Mutations in a minibinder against a PRC-barrel domain-containing protein

The target is a PRC-barrel domain-containing protein from Methanocorpusculaceae.

Target sequence: MQSEQFTHNIRRKRVMSTDGKIIGQIKNVTFDAPTGQLRALVIRPDAGFDTTGYKLENDAITLPFEAVKDITDFIVVDRYMLR

Starting binder sequence: QEIGTLDSPESIKIFAKKARKPLLALFDAGKSLSEAISMSPSEIRKYLPKSKEKDETIAKNAKFAALILKENQ

Structure prediction before any mutation:
């Protein structure tokens, strides 16, 4: 039995770093409504990901959309591009 | 300036209304939405107008938009 997940499918995508580490999963994505330009990824880190040096807000890391380097089966980010 | 989140059907519709516009160049070239979700941002960029700033970011945005549109048909 499949559950209906259309509103949360984006939260299921995994995020990995260009240095090969799995960071976590998308919690939320923000965008500029007038233009449709994505602004930021809000990522819930996996328990094994070292969050030292990151600002955690509501247990999530925020990266600018410019940190995205590729989009495959994973969202691939430069985890050091903080602003 | 309004900031949205992709967390409801309503916000996804707002995003999609604006974000699909760059994909029209792909559709005019004969690509389907199903084909677009298989293309890399670099492949998509080839169909986009070249005069825009941040061509790479616009292409990545278009790829993300294609994935969202396909998932929410």
């Amino acid at each position: 039995m499949q559950s209906e997940q259309f509103t949360h499918n984006i939260r299921r995508k995994r995020v990995m770093s260009t240095d090969g580490k799995i960071i976590g999963q998308i919690k939320n994505v923000t965008f500029d409504a007038p233009t449709g330009q994505l602004r930021a990824l809000v990522i819930r880190p996996d328990a094994g990901f070292d969050t030292t040096g990151y600002k955690l807000e509501n247990d999530a890391i925020t990266l600018p959309f410019e940190a995205v380097k590729d989009i495959t089966d994973f969202i691939v980010v430069d985890r050091y591009m903080l602003r | 300036q309004e900031i949205g989140t992709l967390d409801s059907p309503e916000s996804i519709k707002i995003f999609a209304k604006k974000a699909r516009k760059p994909l029209l160049a792909l559709f005019d070239a004969g690509k389907s939405l199903s084909e677009a979700i298989s293309m890399s941002p670099s492949e998509i960029r080839k169909y986009l107008p070249k005069s825009k700033e941040k061509d790479e970011t616009i292409a990545k945005n278009a790829k993300f938009a294609a994935l969202i549109l396909k998932e929410n048909q």

All structures and binding effects here are predicted by computation, not measured in a laboratory.

The first mutant is K18->L. K18, in the binder's first helix, lies against target P34 and T35. In this variant, predicted recognition of the target is poorer. Leucine touches target T35 and G36 but not P34. A long, charged side chain may suit this loop better than a short, greasy one. The starting design remains the parent sequence.

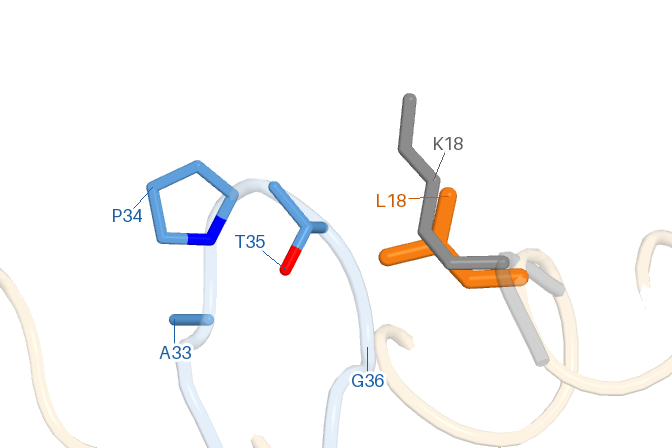
K18->L near target P34, T35 and G36, with the old side chain gray, the new one orange and target residues blue. Dashes in these pictures mark polar contacts in a single prediction; the text follows the consensus of the predictions, so the two can differ.

In I3->E/N61->A, I3 of the binder's strand rests on target R39, while N61, in its fourth helix, hydrogen bonds to target Q37 and the backbone of G36 and L38. Introducing the pair lowers predicted affinity. E3 forms a salt bridge with target R39, but A61 only contacts target F65. The lost hydrogen bonds probably outweigh the new charge pair, though the mutations are not separated.

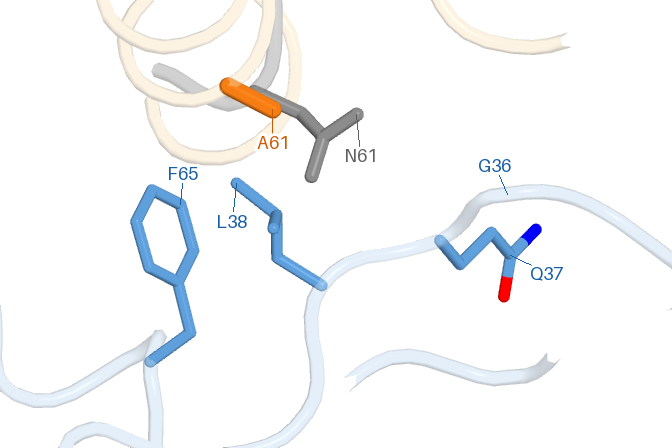
N61->A beside target G36, Q37, L38 and F65.

E2->Y/D7->H changes two binder loop residues. E2 pairs backbone to backbone with target A33, and D7 only grazes target R11 and N28. When both mutations go in, modelled affinity falls. The new residues make essentially the same contacts as the old, so contacts do not explain the drop.

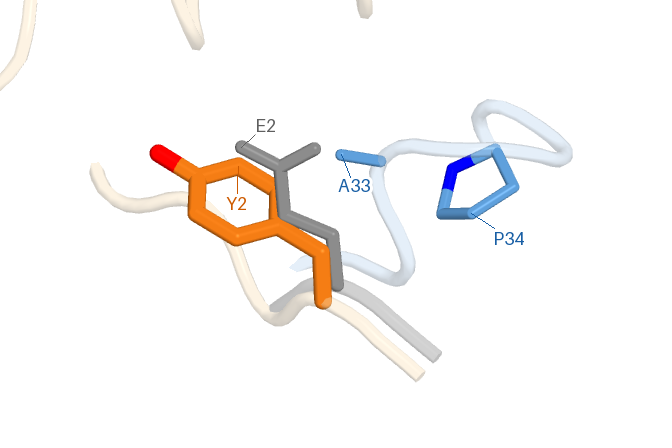
E2->Y beside target A33 and P34.

Next is F15->L/L67->M. F15, in the first helix, covers target F31, G36 and L38, while L67, in the fourth, brushes target K13 and I71. With these installed, the design is expected to be an inferior binder. L15 no longer reaches target L38, M67 makes only glancing contacts, and binder L6 loses its backbone pairing with target V29. Leucine may be too small to fill this hydrophobic patch.

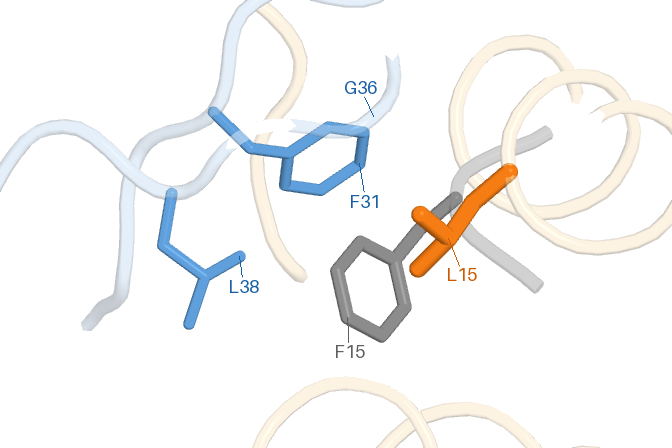
F15->L with target F31, G36 and L38.

N61->Q lengthens the amide that hydrogen bonds to target G36, Q37 and L38. With it introduced, computed affinity drops. Q61 keeps the bond to the target L38 backbone and touches F65, but the bonds to G36 and Q37 disappear. The extra methylene likely carries the amide past the spot where it can satisfy all these partners.

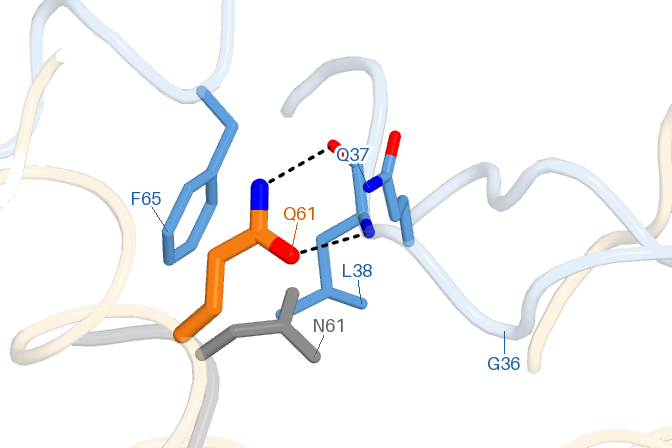
N61->Q among target G36, Q37, L38 and F65.

In G4->V/T57->N, G4 of the binder's strand meets target F31 through a backbone hydrogen bond alone, and T57 of the fourth helix leans on target F65. Predicted binding improves over the parent sequence. V4 keeps the bond and adds side-chain contact with target F31, binder I3 settles against target T30 and D32, and N57 still touches target F65. Valine favors strand geometry and offers a hydrophobic surface, a plausible explanation, although neither mutation is tested alone. This mutant becomes the parent sequence.

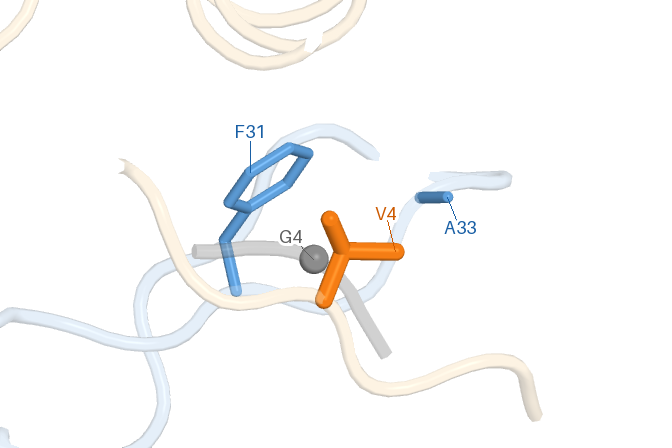
G4->V next to target F31 and A33.

P22->H/N61->Q combines a first-helix proline that has no lasting target contact with the asparagine that bonds to target G36, Q37 and L38. In this variant, predicted recognition is intact. Q61 again bonds only to target L38, while H22 hydrogen bonds to the target G36 backbone. Histidine may be replacing a bond that glutamine gives up. With no net gain, neither mutation is carried forward.

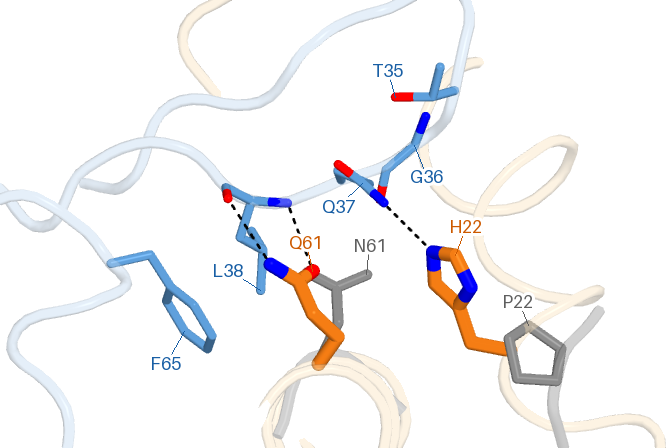
P22->H/N61->Q around target T35, G36, Q37, L38 and F65.

L6->V/F15->G alters two binder residues that touch target F31. L6, just after the strand, also pairs with the backbone of target V29, and F15 reaches target G36 and L38. Introducing them sharply lowers predicted affinity. The model cannot place the binder reliably, so there are no new contacts to read. Both mutations remove hydrophobic bulk, and glycine may also destabilize the helix.

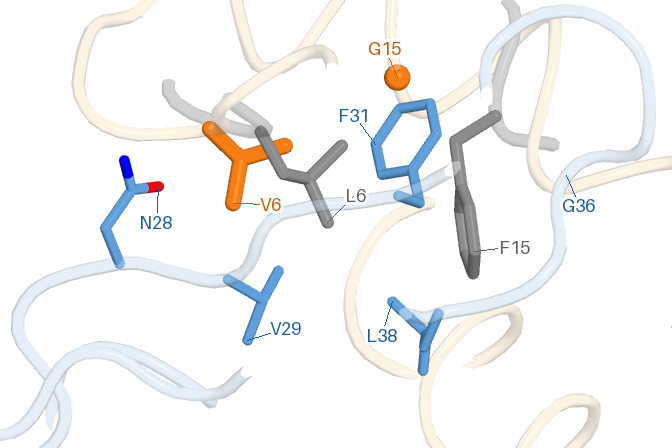
L6->V/F15->G with target N28, V29, F31, G36 and L38.

L6->Y/N72->Q enlarges the leucine lying against target V29 and F31, along with a fourth-helix asparagine that skims target F6. With both in the binder, modelled affinity falls. Y6 keeps the leucine's contacts and adds a hydrogen bond with target N28, while Q72 has no stable partner. Binder I68 leaves target I10, and binder E71 loses its bond to target H8, so the cost may lie at the end of the fourth helix.

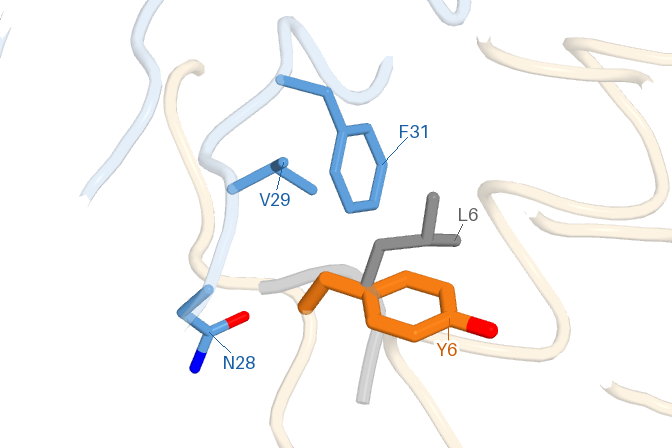
L6->Y beside target N28, V29 and F31.

L67->Q puts a polar side chain where, in the current parent sequence, leucine contacts target I10. The result is expected to be an equivalent binder. Q67 sits only loosely near target I10, K13 and I71, suggesting that this hydrophobic contact contributes little. The parent sequence keeps its leucine.

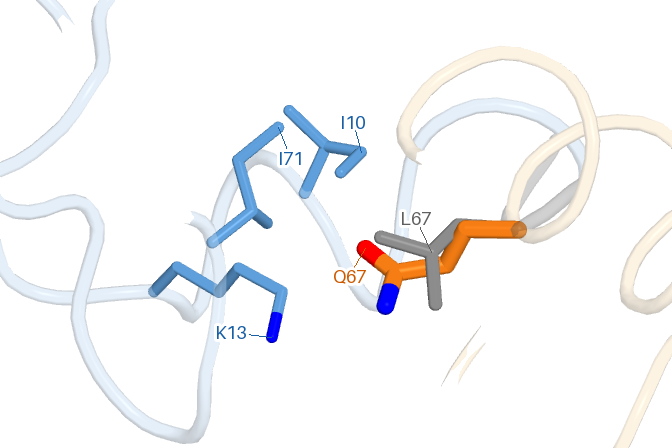
L67->Q near target I10, K13 and I71.

In P41->R/F64->D, P41 of the third helix touches target I71, and F64 of the fourth nestles among target I10, L38, F65, I71 and I75. With these introduced, computed affinity falls steeply. R41 hydrogen bonds to the target K69 backbone, but D64 retains only target F65 and I71. Replacing an aromatic ring with a small carboxylate in such nonpolar surroundings is the likeliest cause, since it sacrifices packing and strips water from a charge.

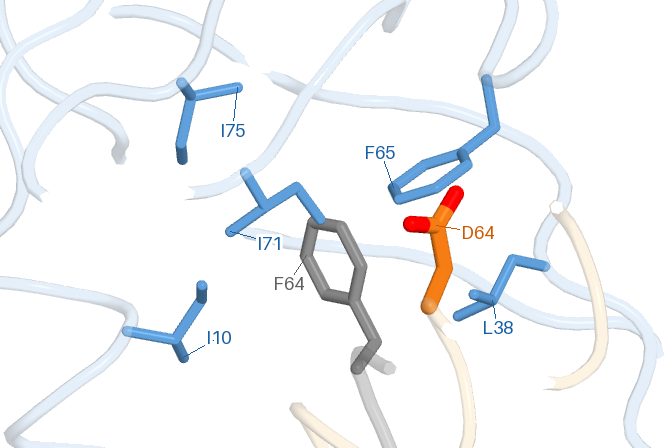
F64->D among target I10, L38, F65, I71 and I75.

A19->S/N72->K changes two marginal positions: A19, in the first helix, just reaches target G36, and N72 skims target F6. Predicted binding deteriorates greatly versus the parent sequence. S19 remains marginal and K72 finds no lasting partner. Binder E71 loses its hold on target T7 and H8, and binder N57 leaves target F65. The mutated residues' own contacts do not account for so large an effect.

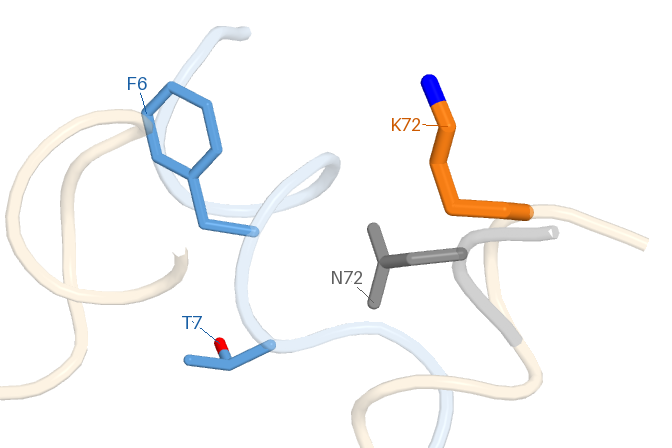
N72->K near target F6 and T7.

A19->T/E56->Q revisits the alanine near target G36 and neutralizes a fourth-helix glutamate that has no consistent target contact. In this variant, predicted recognition is poorer. Neither new side chain gains a partner, and binder F15 slips off target G36, among other losses. Alanine favors helices more than serine or threonine does, which could bear on both mutants at position 19, but neither isolates it.

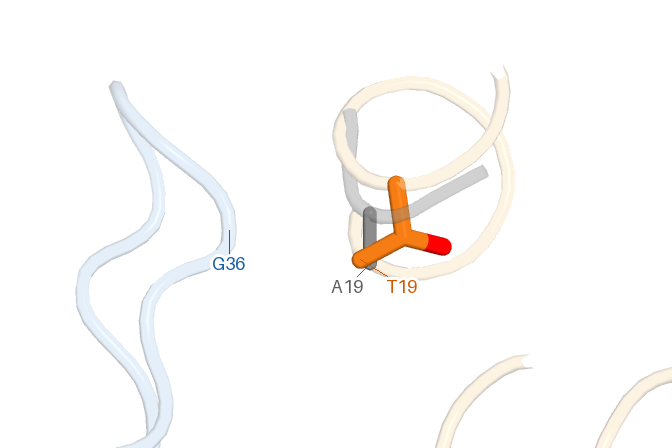
A19->T beside target G36.

K18->R keeps the positive charge of the lysine lying along target P34 and T35. Introducing it lowers predicted affinity. R18 preserves both contacts and adds a hydrogen bond to the target P34 backbone, so contacts offer no explanation. Since leucine and arginine both trail lysine, charge and length alone do not seem to define what this position needs.

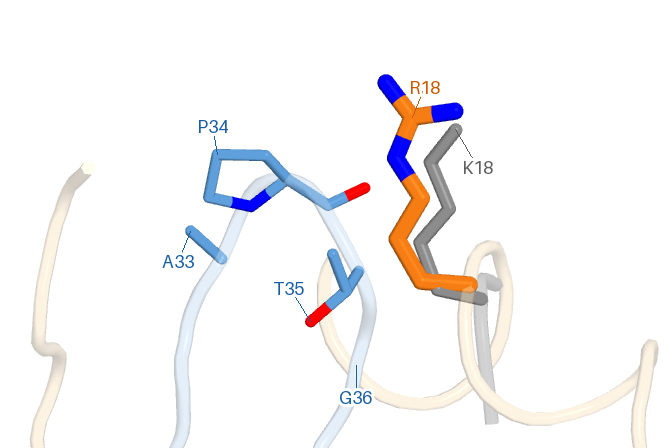
K18->R against target A33, P34, T35 and G36.

S42->D replaces a third-helix serine that makes no regular contact with the target. When it goes into the binder, modelled affinity holds. D42 is equally out of contact, probably leaving its charge in solvent. The parent sequence is unchanged.

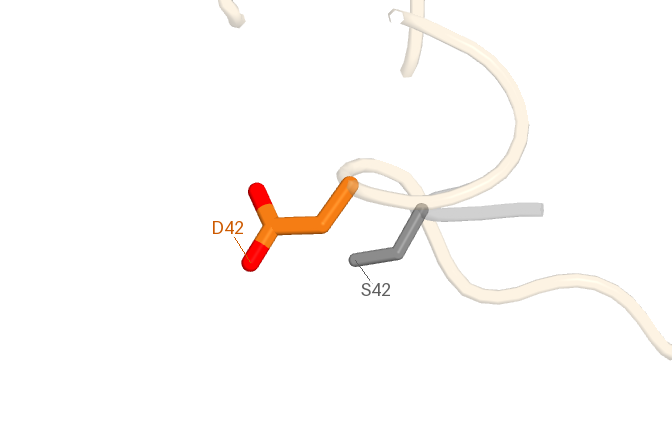
S42->D, with no target residue close enough to draw.

In E2->F/K60->R, E2 pairs with target A33, while K60, in the fourth helix, lies across target F65 and V68 and hydrogen bonds to the V68 backbone. With these installed, the design is expected to be an inferior binder. F2 keeps the backbone pairing and shifts its side chain to target P34. R60 keeps its hydrogen bond but brings positive charge close to target K69. Repulsion may contribute, though the earlier mutant with an aromatic residue at position 2 also fares worse.

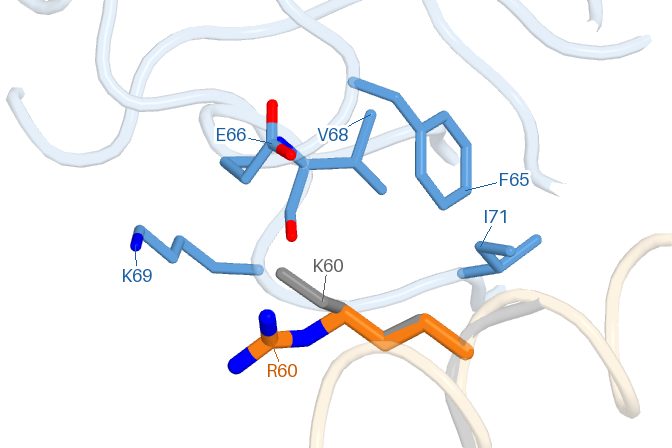
K60->R near target F65, E66, V68, K69 and I71.

F15->K/E71->D alters the ring covering target F31, G36 and L38, and a fourth-helix glutamate that runs along target F6 to N9, bonding to the backbone of H8 and N9. With both introduced, computed affinity plunges. K15 keeps target F31 but not G36 or L38, and sits near the like charge of target R11. D71 trades its backbone bonds for contact with target I10 and a salt bridge to R11. Losing the ring and the longer acid's reach probably costs more than that bridge returns.

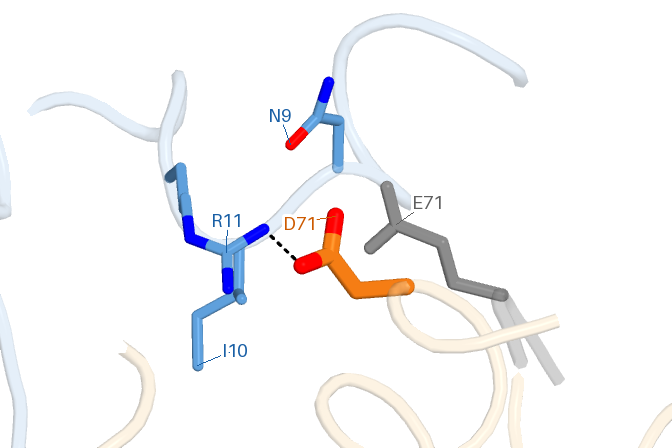
E71->D near target N9, I10 and R11, with the old binder laid onto the new pose.

K60->L replaces the lysine that rests on target F65 and V68 and bonds to the V68 backbone. Predicted binding improves over the parent sequence. L60 gives up the hydrogen bond but fits against target F65, V68, K69, D70 and I71, and binder E56 forms a salt bridge with target K69. Leucine likely suits the nonpolar side chains here while removing a positive charge near K69, consistent with the arginine mutant's result. This mutant becomes the parent sequence.

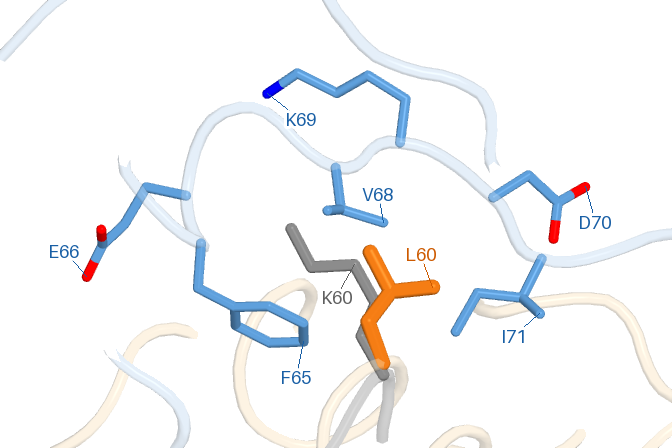
K60->L with target F65, E66, V68, K69, D70 and I71.

K18->R/N61->Q changes the lysine on target P34 and T35 and the asparagine bonded to target G36, Q37 and L38. In this variant, predicted recognition is poorer. R18 bonds to the target P34 backbone, Q61 again forfeits the bonds to target G36 and Q37, and the salt bridge from binder E56 to target K69 is lost. The outcome agrees with each mutation's earlier result alone.

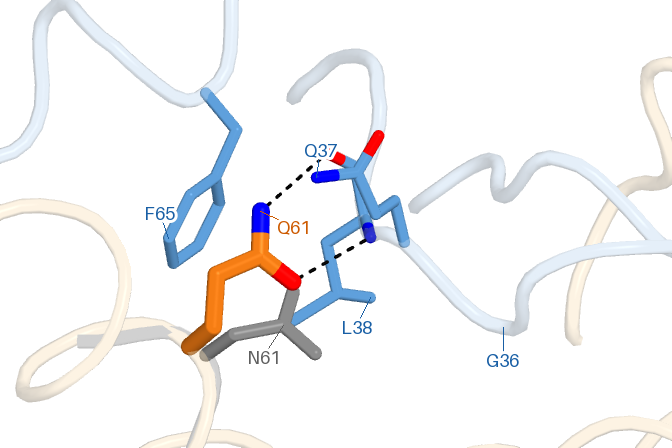
N61->Q beside target G36, Q37, L38 and F65.

The best design overall carries G4->V/T57->N/K60->L. It is predicted to bind better than the starting design, and its interface is modelled with confidence.

Final binder sequence: QEIVTLDSPESIKIFAKKARKPLLALFDAGKSLSEAISMSPSEIRKYLPKSKEKDENIALNAKFAALILKENQ

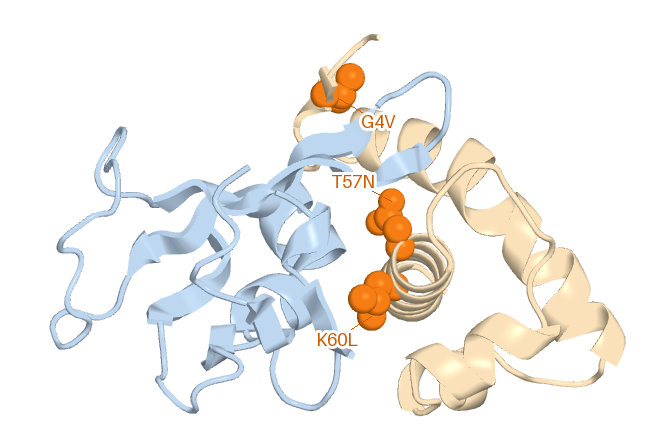
The final complex, with the target pale blue, the binder pale orange and side chains that differ from the start as orange spheres.

For this target, the predictions favor a binder whose N-terminal segment pairs with the backbone of target V29, F31 and A33, with valine at binder position 4 against the F31 ring and leucine kept at 6. They favor phenylalanine at binder position 15, over target F31, G36 and L38, and at 64, among target I10, V29, L38 and I71. Binder position 60 does best with leucine, beside target F65, V68 and I71.

The favored polar residues are specific: binder N61 for hydrogen bonds to target G36, Q37 and L38, binder K18 along target P34 and T35, and, less certainly, binder E71 at the target N9 backbone. Binder N57, which arrives together with V4, touches target F65 and bonds to Q37 in the final model. Binder positions 42 and 67 tolerate the polar replacements tried.

The predictions argue against shrinking or charging either phenylalanine, changing the length of N61, and placing positive charge near target K69. Mutants altering binder positions 2, 19 or 72 also fare worse, though always alongside another mutation. A new salt bridge or hydrogen bond does not by itself signal better predicted binding, especially when existing packing or backbone bonds are lost with it.